Target, a phospholipid/glycerol acyltransferase domain-containing protein from Chloroflexota: MKFIYYLSNFILRINLRIQANWSVEGNINIPKNGPLIIVCNHQSNFDPPLVAASVPKRRTWFLAKSELFNGSKIAKMFLRAYGGFPLHKGKSDLNAYKWALKKLKSDEAIVIFPEGKRNPRGLGKPFLGAARIALKSGAPVLPIAITGTENLISWTTVFRPKGTLNVKIGKIIKYEKNTNKQKTIQDEATDLTELMMNQIAKLLPKEYRGIYRSNH
Starting binder, a 71-residue minibinder: DKKRRKRLFLVIQRMVAALIKLIKNMSDDEAQELLEKFDERFDRQYEENGGKFTVEELEEFFDRFVEEALQ

Computed backbone of the complex, before any changes:
Amino acid sequence: MKFIYYLSNFILRINLRIQANWSVEGNINIPKNGPLIIVCNHQSNFDPPLVAASVPKRRTWFLAKSELFNGSKIAKMFLRAYGGFPLHKGKSDLNAYKWALKKLKSDEAIVIFPEGKRNPRGLGKPFLGAARIALKSGAPVLPIAITGTENLISWTTVFRPKGTLNVKIGKIIKYEKNTNKQKTIQDEATDLTELMMNQIAKLLPKEYRGIYRSNH
Amino acid sequence: DKKRRKRLFLVIQRMVAALIKLIKNMSDDEAQELLEKFDERFDRQYEENGGKFTVEELEEFFDRFVEEALQ
Repeated sequence: MKFIYYLSNFILRINLRIQANWSVEGNINIPKNGPLIIVCNHQSNFDPPLVAASVPKRRTWFLAKSELFNGSKIAKMFLRAYGGFPLHKGKSDLNAYKWALKKLKSDEAIVIFPEGKRNPRGLGKPFLGAARIALKSGAPVLPIAITGTENLISWTTVFRPKGTLNVKIGKIIKYEKNTNKQKTIQDEATDLTELMMNQIAKLLPKEYRGIYRSNH
Repeated sequence: DKKRRKRLFLVIQRMVAALIKLIKNMSDDEAQELLEKFDERFDRQYEENGGKFTVEELEEFFDRFVEEALQ
């Protein structure tokens, strides 16, 4: 069971090399160890597996909608072993926050999509959750940008990936807690969120930048 | 083209099944080491092939790797 993630990721890397035109840039920017927050644009349910395949040096963990665990207890067990954590309605924000902090306290890498949903037509409005987790944990933030998944609707694409898939890994985002006592935690989270989104947009072609198009 | 991708998918599924059988009786550390070795050799062969694999090349590569792992 411990190696379901590594076996699945290994198979996906073969599938990507054989069946798709897959490129990854910026692997040198990935910290070898320690807590890590990966922030990425979101176009498809294929995006979490693609991030995992593109960051092979680090086991990644991600939040998944509970609907992806639909079906058998065995399918649920495999998805959790692969790194997915189910997000249920009603308690999702608190549970996601607690889960993320626990993973980072254990020196793990997590993947967060600040948009909170898929936006296949370009970057959309972010939530503050990734920034709040970063400010609380102090963990380094790594921006990743994905292109080519907007027409790959299902995560089952891991079995038959296709098309041109580009993954760009940016440099760690430098951020410091503002010592100005007049600035609230929400103001700090808002500023960091915009920094995260601008760093993701910088890695994207203009047509993928959505509401952040004018910033670059 | 569609027929080629379907053949490739079937070959990959056979590889997955064989790898699972090979590692099911290994320790976690042994299985991870085997998969890392396979990944490194696959990348090397992929680059030597000019960034592509035929179905036949993939089958041959896998058969050689399994044979060596059983030694």

The site lies mostly on target helices, from Lys2 to Gln19, with Trp22 on a strand and Arg160 in a loop nearby. It mixes two kinds of surface. Phe3, Tyr6, Leu7, Phe10, Ile11, Ile14 and Ile18 offer greasy and aromatic area, while Lys2, Arg13, Arg17 and Arg160 carry positive charge. The binder covers it mainly with helices 1 and 2. Structures and outcomes alike are computed: nobody has measured this binding, so every verdict below is a prediction. Each variant is built on the running best and compared with it.

Problem: The first variant is R5E + Q32L + L35V. Position 5 is on the binder's helix 1; 32 and 35 are on helix 2. One charge flips, one polar side chain turns greasy, and one greasy side chain shrinks. What happens?

Solution: The combination is predicted to be neutral, and the start remains the running best. Leu32 gains packing on target Tyr6, but Val35 keeps only Phe10 where Leu35 also reached Leu7. Residue 5 has no steady target contact either way. Perhaps the greasy contact gained offsets the one lost, though the changes are not separated.

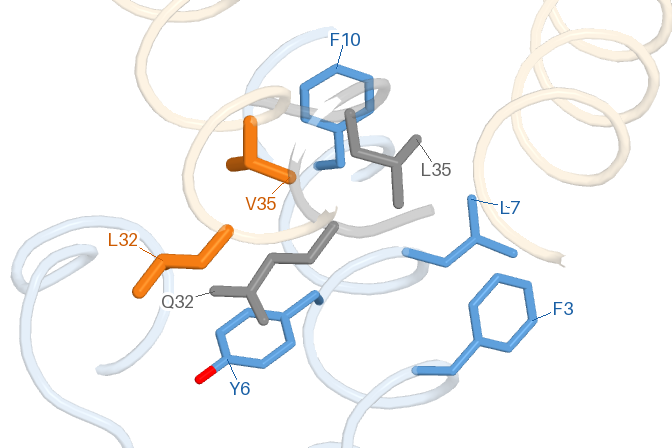
Close-up of L35V and Q32L, with the old side chains gray, the new ones orange and target residues Phe3, Tyr6, Leu7 and Phe10 blue. In every panel, a dashed line is a polar contact in that particular model; some don't hold up in repeat predictions, and the text doesn't count them.

Problem: D28E lengthens an acidic side chain on helix 2 and keeps its charge. Does the extra length matter?

Solution: D28E comes out level with the running best, which stays in place. Asp28 packs on target Lys2 and forms a salt bridge with it. Glu28 gives that up and hydrogen-bonds to the backbone of Met1 instead, while the binder's Arg5 gains a hydrogen bond to the backbone of Gln19. One polar contact seems to stand in for another.

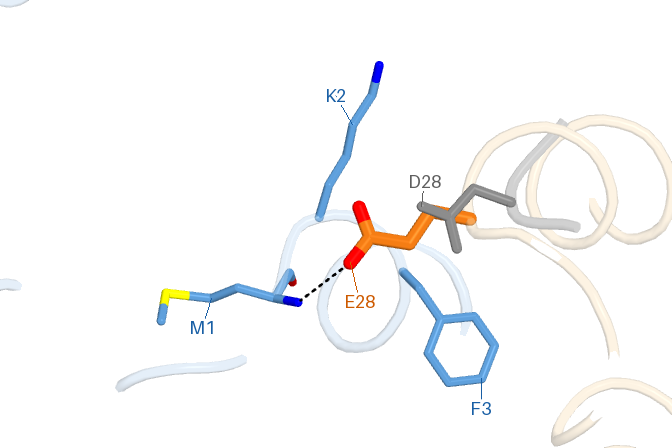
Close-up of D28E beside target residues Met1, Lys2 and Phe3.

Problem: F53I swaps an aromatic ring for a smaller, branched aliphatic side chain in a binder loop. Is the ring needed?

Solution: F53I is predicted to improve binding and becomes the running best. Both side chains pack on target Ile18. Elsewhere the binder loses Ile20's packing on Leu7 and Tyr46's hydrogen bond to the backbone of Arg17, so the contact list does not explain the gain. A better fit between two aliphatic side chains is a possible reason, no more.

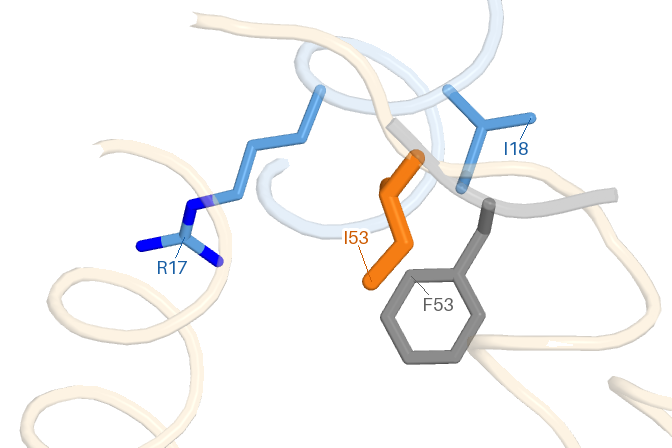
Close-up of F53I beside target residues Arg17 and Ile18.

Problem: L19D puts a negative charge in place of a greasy side chain on helix 1. Can the site accept it?

Solution: L19D is predicted to destabilize the complex severely, and the running best is unchanged. Leu19 packs on target Phe10. The variant has no reliably predicted pose, so Asp19 cannot be assigned contacts. The likely reason is that a charged group is a poor partner for an aromatic, greasy patch.

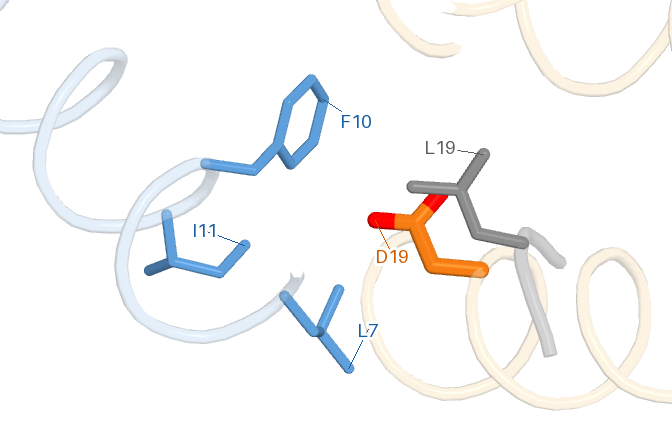
Close-up of L19D, the variant laid onto the earlier design's pose, beside target residues Leu7, Phe10 and Ile11.

Problem: F42E also trades a greasy side chain for an acid, this time on helix 2, with target arginines nearby. Does the charge pay its way?

Solution: F42E comes out behind in the prediction and is not carried forward. Phe42 packs on target Ile14 and Arg17. Glu42 keeps Arg17, adding a salt bridge, but loses Ile14. Other polar contacts appear, from Asp29 to Lys2 and from Tyr46 to the backbone of Trp22, while Ile12 loses its packing on Ile11. The new charge pairing apparently does not repay the lost greasy contact.

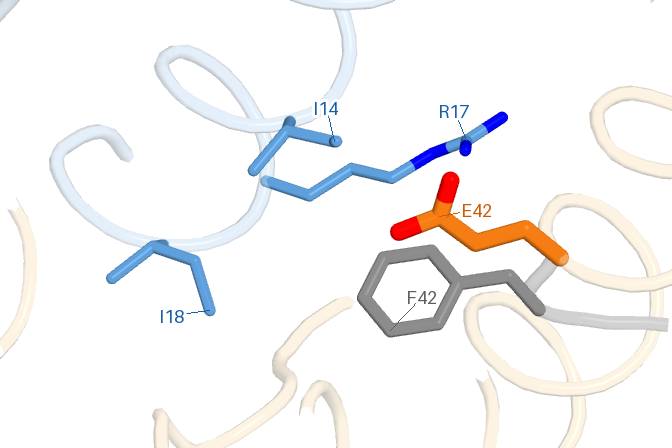
Close-up of F42E beside target residues Ile14, Arg17 and Ile18.

Problem: R5W replaces a positive charge near the start of helix 1 with a large aromatic side chain. Is that an improvement?

Solution: The change is predicted to be neutral, so the running best stands. Arg5 sits close to target Arg160, a pairing of like charges. Trp5 removes that and packs on Arg160, and the binder's Ala31 begins to touch Phe3. Relief from repulsion might be expected to help, but here it makes no visible difference.

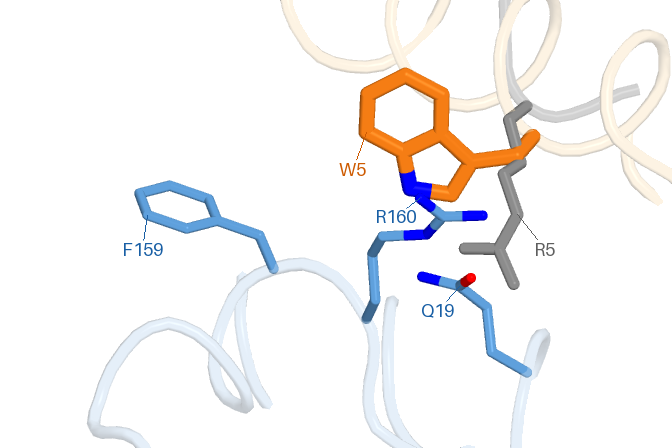
Close-up of R5W beside target residues Gln19, Phe159 and Arg160.

Problem: V16Y + D28V + F42D enlarges a side chain on helix 1, and on helix 2 removes one acid and introduces another. How does the trio fare?

Solution: Together these changes are predicted to be strongly deleterious, and the running best holds. Val16 packs on target Ile11, Phe42 on Ile14 and Arg17, and Asp28 makes only slight contact with Lys2. No dependable pose is predicted for the variant. Loss of greasy surface at 42 is a plausible contributor, given F42E, but the trio does not divide the blame.

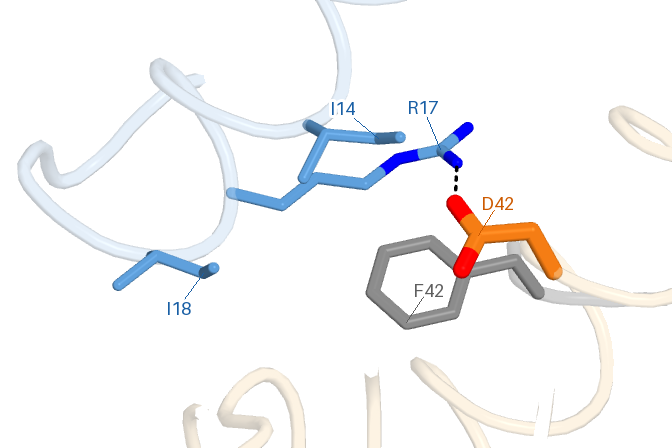
Close-up of F42D beside target residues Ile14, Arg17 and Ile18.

Problem: I12H + I53E + L58V places a polar ring on helix 1, an acid in the loop, and a slightly smaller greasy side chain on helix 3. Does the interface survive?

Solution: The variant is predicted to impair binding badly and is dropped. In the running best, Ile12 packs on target Ile11, Ile53 on Ile18, and Leu58 on Ile14 and Ile18. The variant's pose is too uncertain to read. Polar groups facing isoleucines are the likelier trouble, but no single change is isolated.

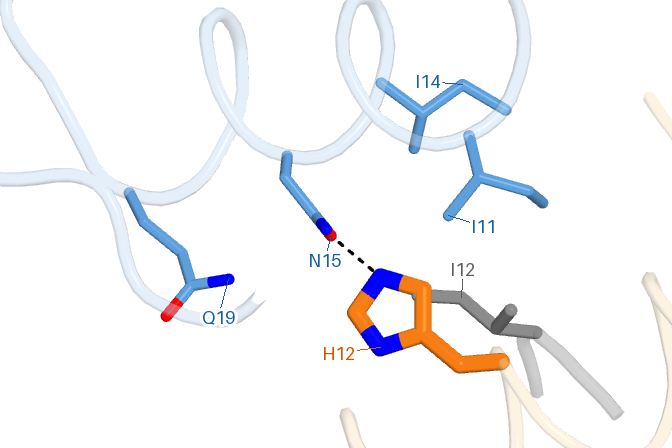
Close-up of I12H beside target residues Ile11, Ile14, Asn15 and Gln19.

Problem: Q32Y introduces an aromatic ring on helix 2. Does it beat the polar side chain?

Solution: Q32Y is predicted to be neutral; the running best does not move. Gln32 and Tyr32 both pack on target Tyr6. Ala31 also comes to touch Phe3, and Asp43 to pack on Arg17. Since the contact with Tyr6 is already present, the ring perhaps adds little.

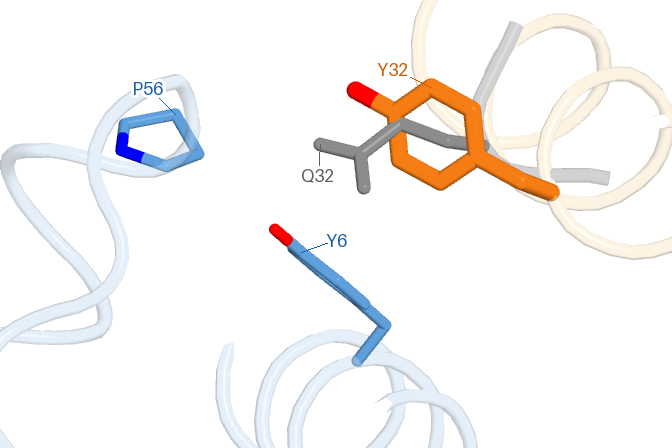
Close-up of Q32Y beside target residues Tyr6 and Pro56.

Problem: I23A trims a greasy side chain near the end of helix 1 to a single methyl group. Is the lost bulk missed?

Solution: I23A comes out ahead in the prediction and is the new running best. Ile23 packs on target Phe3, and so does Ala23. Ala31 gains a contact with Phe3, but the same contact accompanies the neutral R5W and Q32Y, so it cannot explain the gain alone. Less crowding around Phe3 is one possibility.

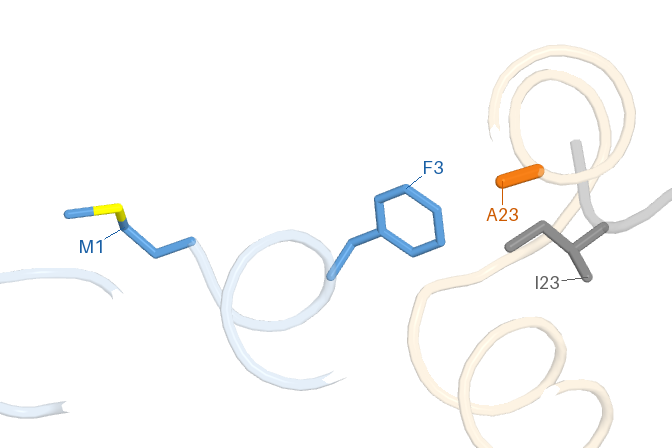
Close-up of I23A beside target residues Met1 and Phe3.

Problem: A31F does the reverse on helix 2, turning a small side chain into a large aromatic one. Is there room for it?

Solution: A31F is predicted to stabilize the complex and replaces the running best. Ala31 packs on target Phe3 alone; Phe31 covers both Phe3 and Leu7. Asp43 also gains a salt bridge with Arg13. The broader greasy contact is the likeliest reason.

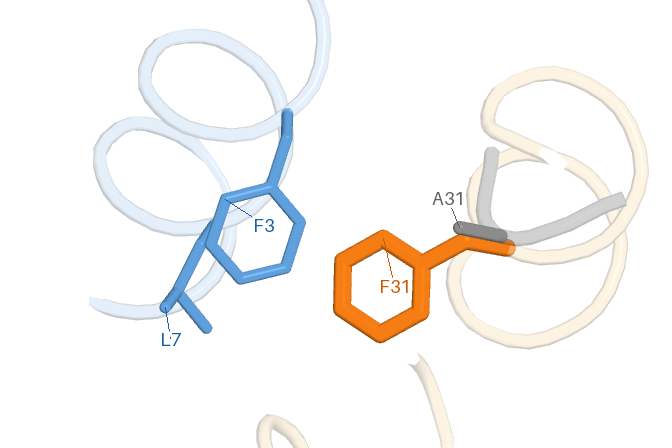
Close-up of A31F beside target residues Phe3 and Leu7.

Problem: D28H + L35H + Y46G alters three positions along helix 2: two become histidine, and one loses its side chain altogether. What is the cost?

Solution: The cost is predicted to be large, and the running best stays. Before the changes, Asp28 packs on target Lys2, Leu35 on Tyr6 and Phe10, and Tyr46 on Arg17. Afterwards no trustworthy pose remains. Losing greasy and aromatic surface probably hurts, but the share of each change is unknown.

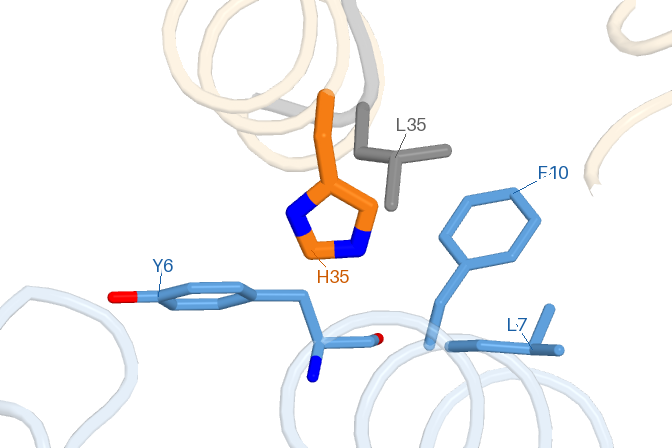
Close-up of L35H beside target residues Tyr6, Leu7 and Phe10.

Problem: Q32K + D39Q + D43E revises the polar side chains of helix 2. One gains a positive charge, one loses a negative charge, and one acid grows longer. Is this better or worse?

Solution: The trio is predicted to be beneficial and becomes the running best. Lys32 keeps its packing on target Tyr6 but loses Gln32's hydrogen bond to it. Gln39 holds Arg13 by packing and a hydrogen bond, giving up Asp39's salt bridges with Arg13 and Arg17 and its packing on Phe10. Glu43 keeps a salt bridge with Arg17 but not Arg13. On paper more is lost than gained, so these contacts leave the improvement unexplained, and no one change can claim it.

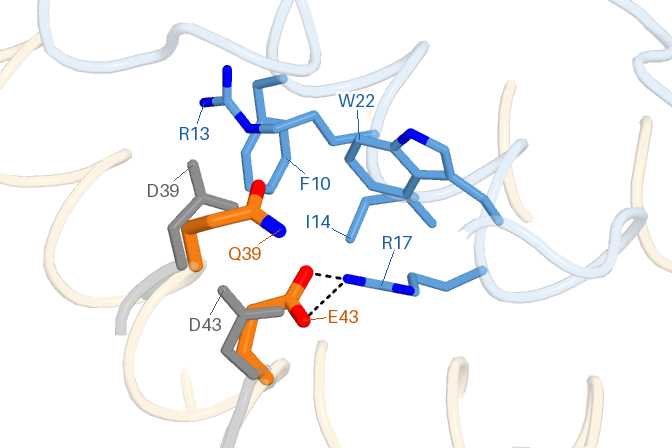
Close-up of D39Q and D43E beside target residues Phe10, Arg13, Ile14, Arg17 and Trp22.

Problem: R5Q + N25Q + V66M changes both ends of helix 1 and a site on helix 3. Does anything shift?

Solution: The variant is predicted to be neutral and is not adopted. Arg5 packs on target Arg160 despite the like charges; Gln5 hydrogen-bonds to it instead. Residues 25 and 66 have no steady target contact before or after, which may be why changing them shows so little.

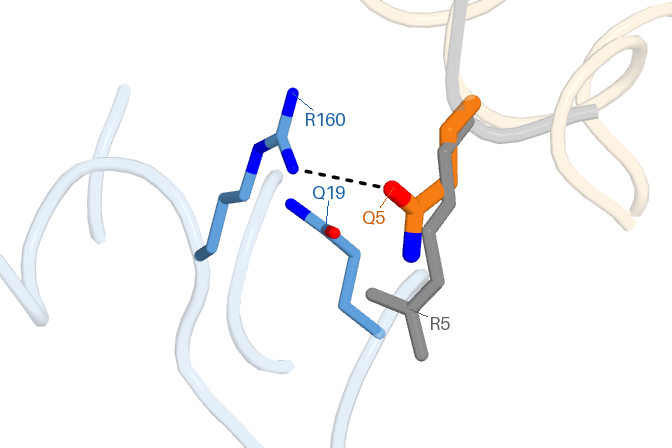
Close-up of R5Q, from the variant with three changes, beside target residues Gln19 and Arg160.

Problem: R5Q now stands alone. Does removing the positive charge help by itself?

Solution: By itself R5Q is again predicted to be neutral, leaving the running best as it was. Arg5's packing on target Arg160 fades to a slight touch, and the hydrogen bond seen in the previous variant is absent. This edge of the site seems to contribute little.

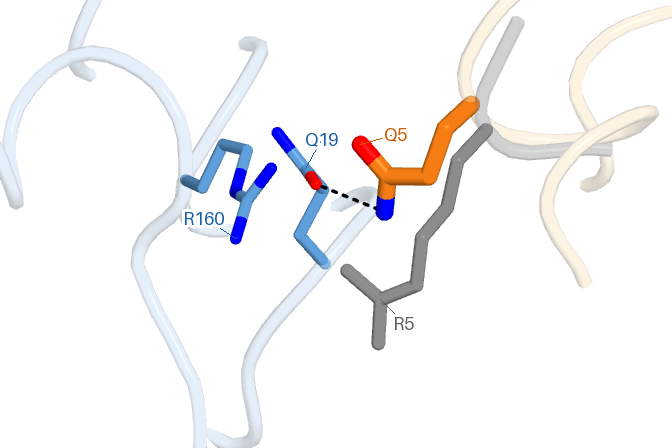
Close-up of R5Q as a single change beside target residues Gln19 and Arg160.

The overall best is therefore the design carrying F53I, I23A, A31F, Q32K, D39Q and D43E, predicted to be far better than the start.
Final binder: DKKRRKRLFLVIQRMVAALIKLAKNMSDDEFKELLEKFQERFERQYEENGGKITVEELEEFFDRFVEEALQ

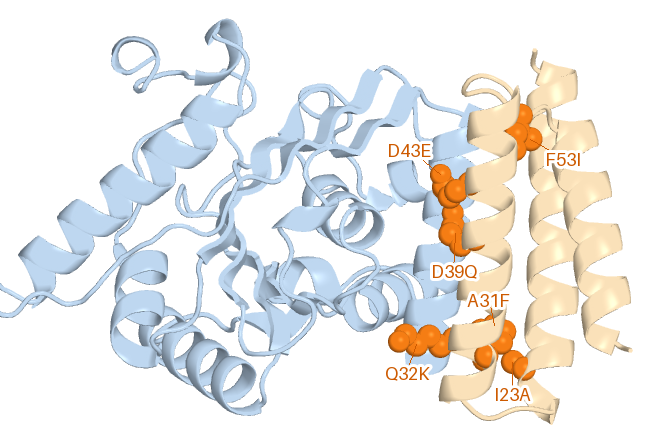
The whole final complex, target pale blue and binder pale orange, with the side chains that differ from the start as orange spheres.

What does this target want from a binder? The predictions favor a greasy core. On helix 1, Leu8, Ile12, Val16, Leu19 and Ile20 line the target's helices; L19D is the clearest warning against charge there. On helix 2, Phe31, Leu35, Phe38 and Phe42 cover Phe3 through Arg17. An aromatic side chain suits 31, and at 42 an acid is disfavored even beside Arg17. Ile53 and Leu58 complete the core around Ile18, with isoleucine preferred to phenylalanine at 53.

Size matters by position: alanine is favored at 23, phenylalanine at 31. Around the core, Gln39, Glu43 and Tyr46 meet Arg13 and Arg17, where polar, acidic and aromatic side chains respectively look suitable, though Gln39 and Glu43 were tested only together with Lys32. Positions 5 and 32 tolerate varied side chains, and Asp28 can become glutamate without penalty. Avoid polar or charged groups against the greasy patch, most firmly at 19 and 42; the warnings for 12, 35 and 53 come from combined changes and remain tentative.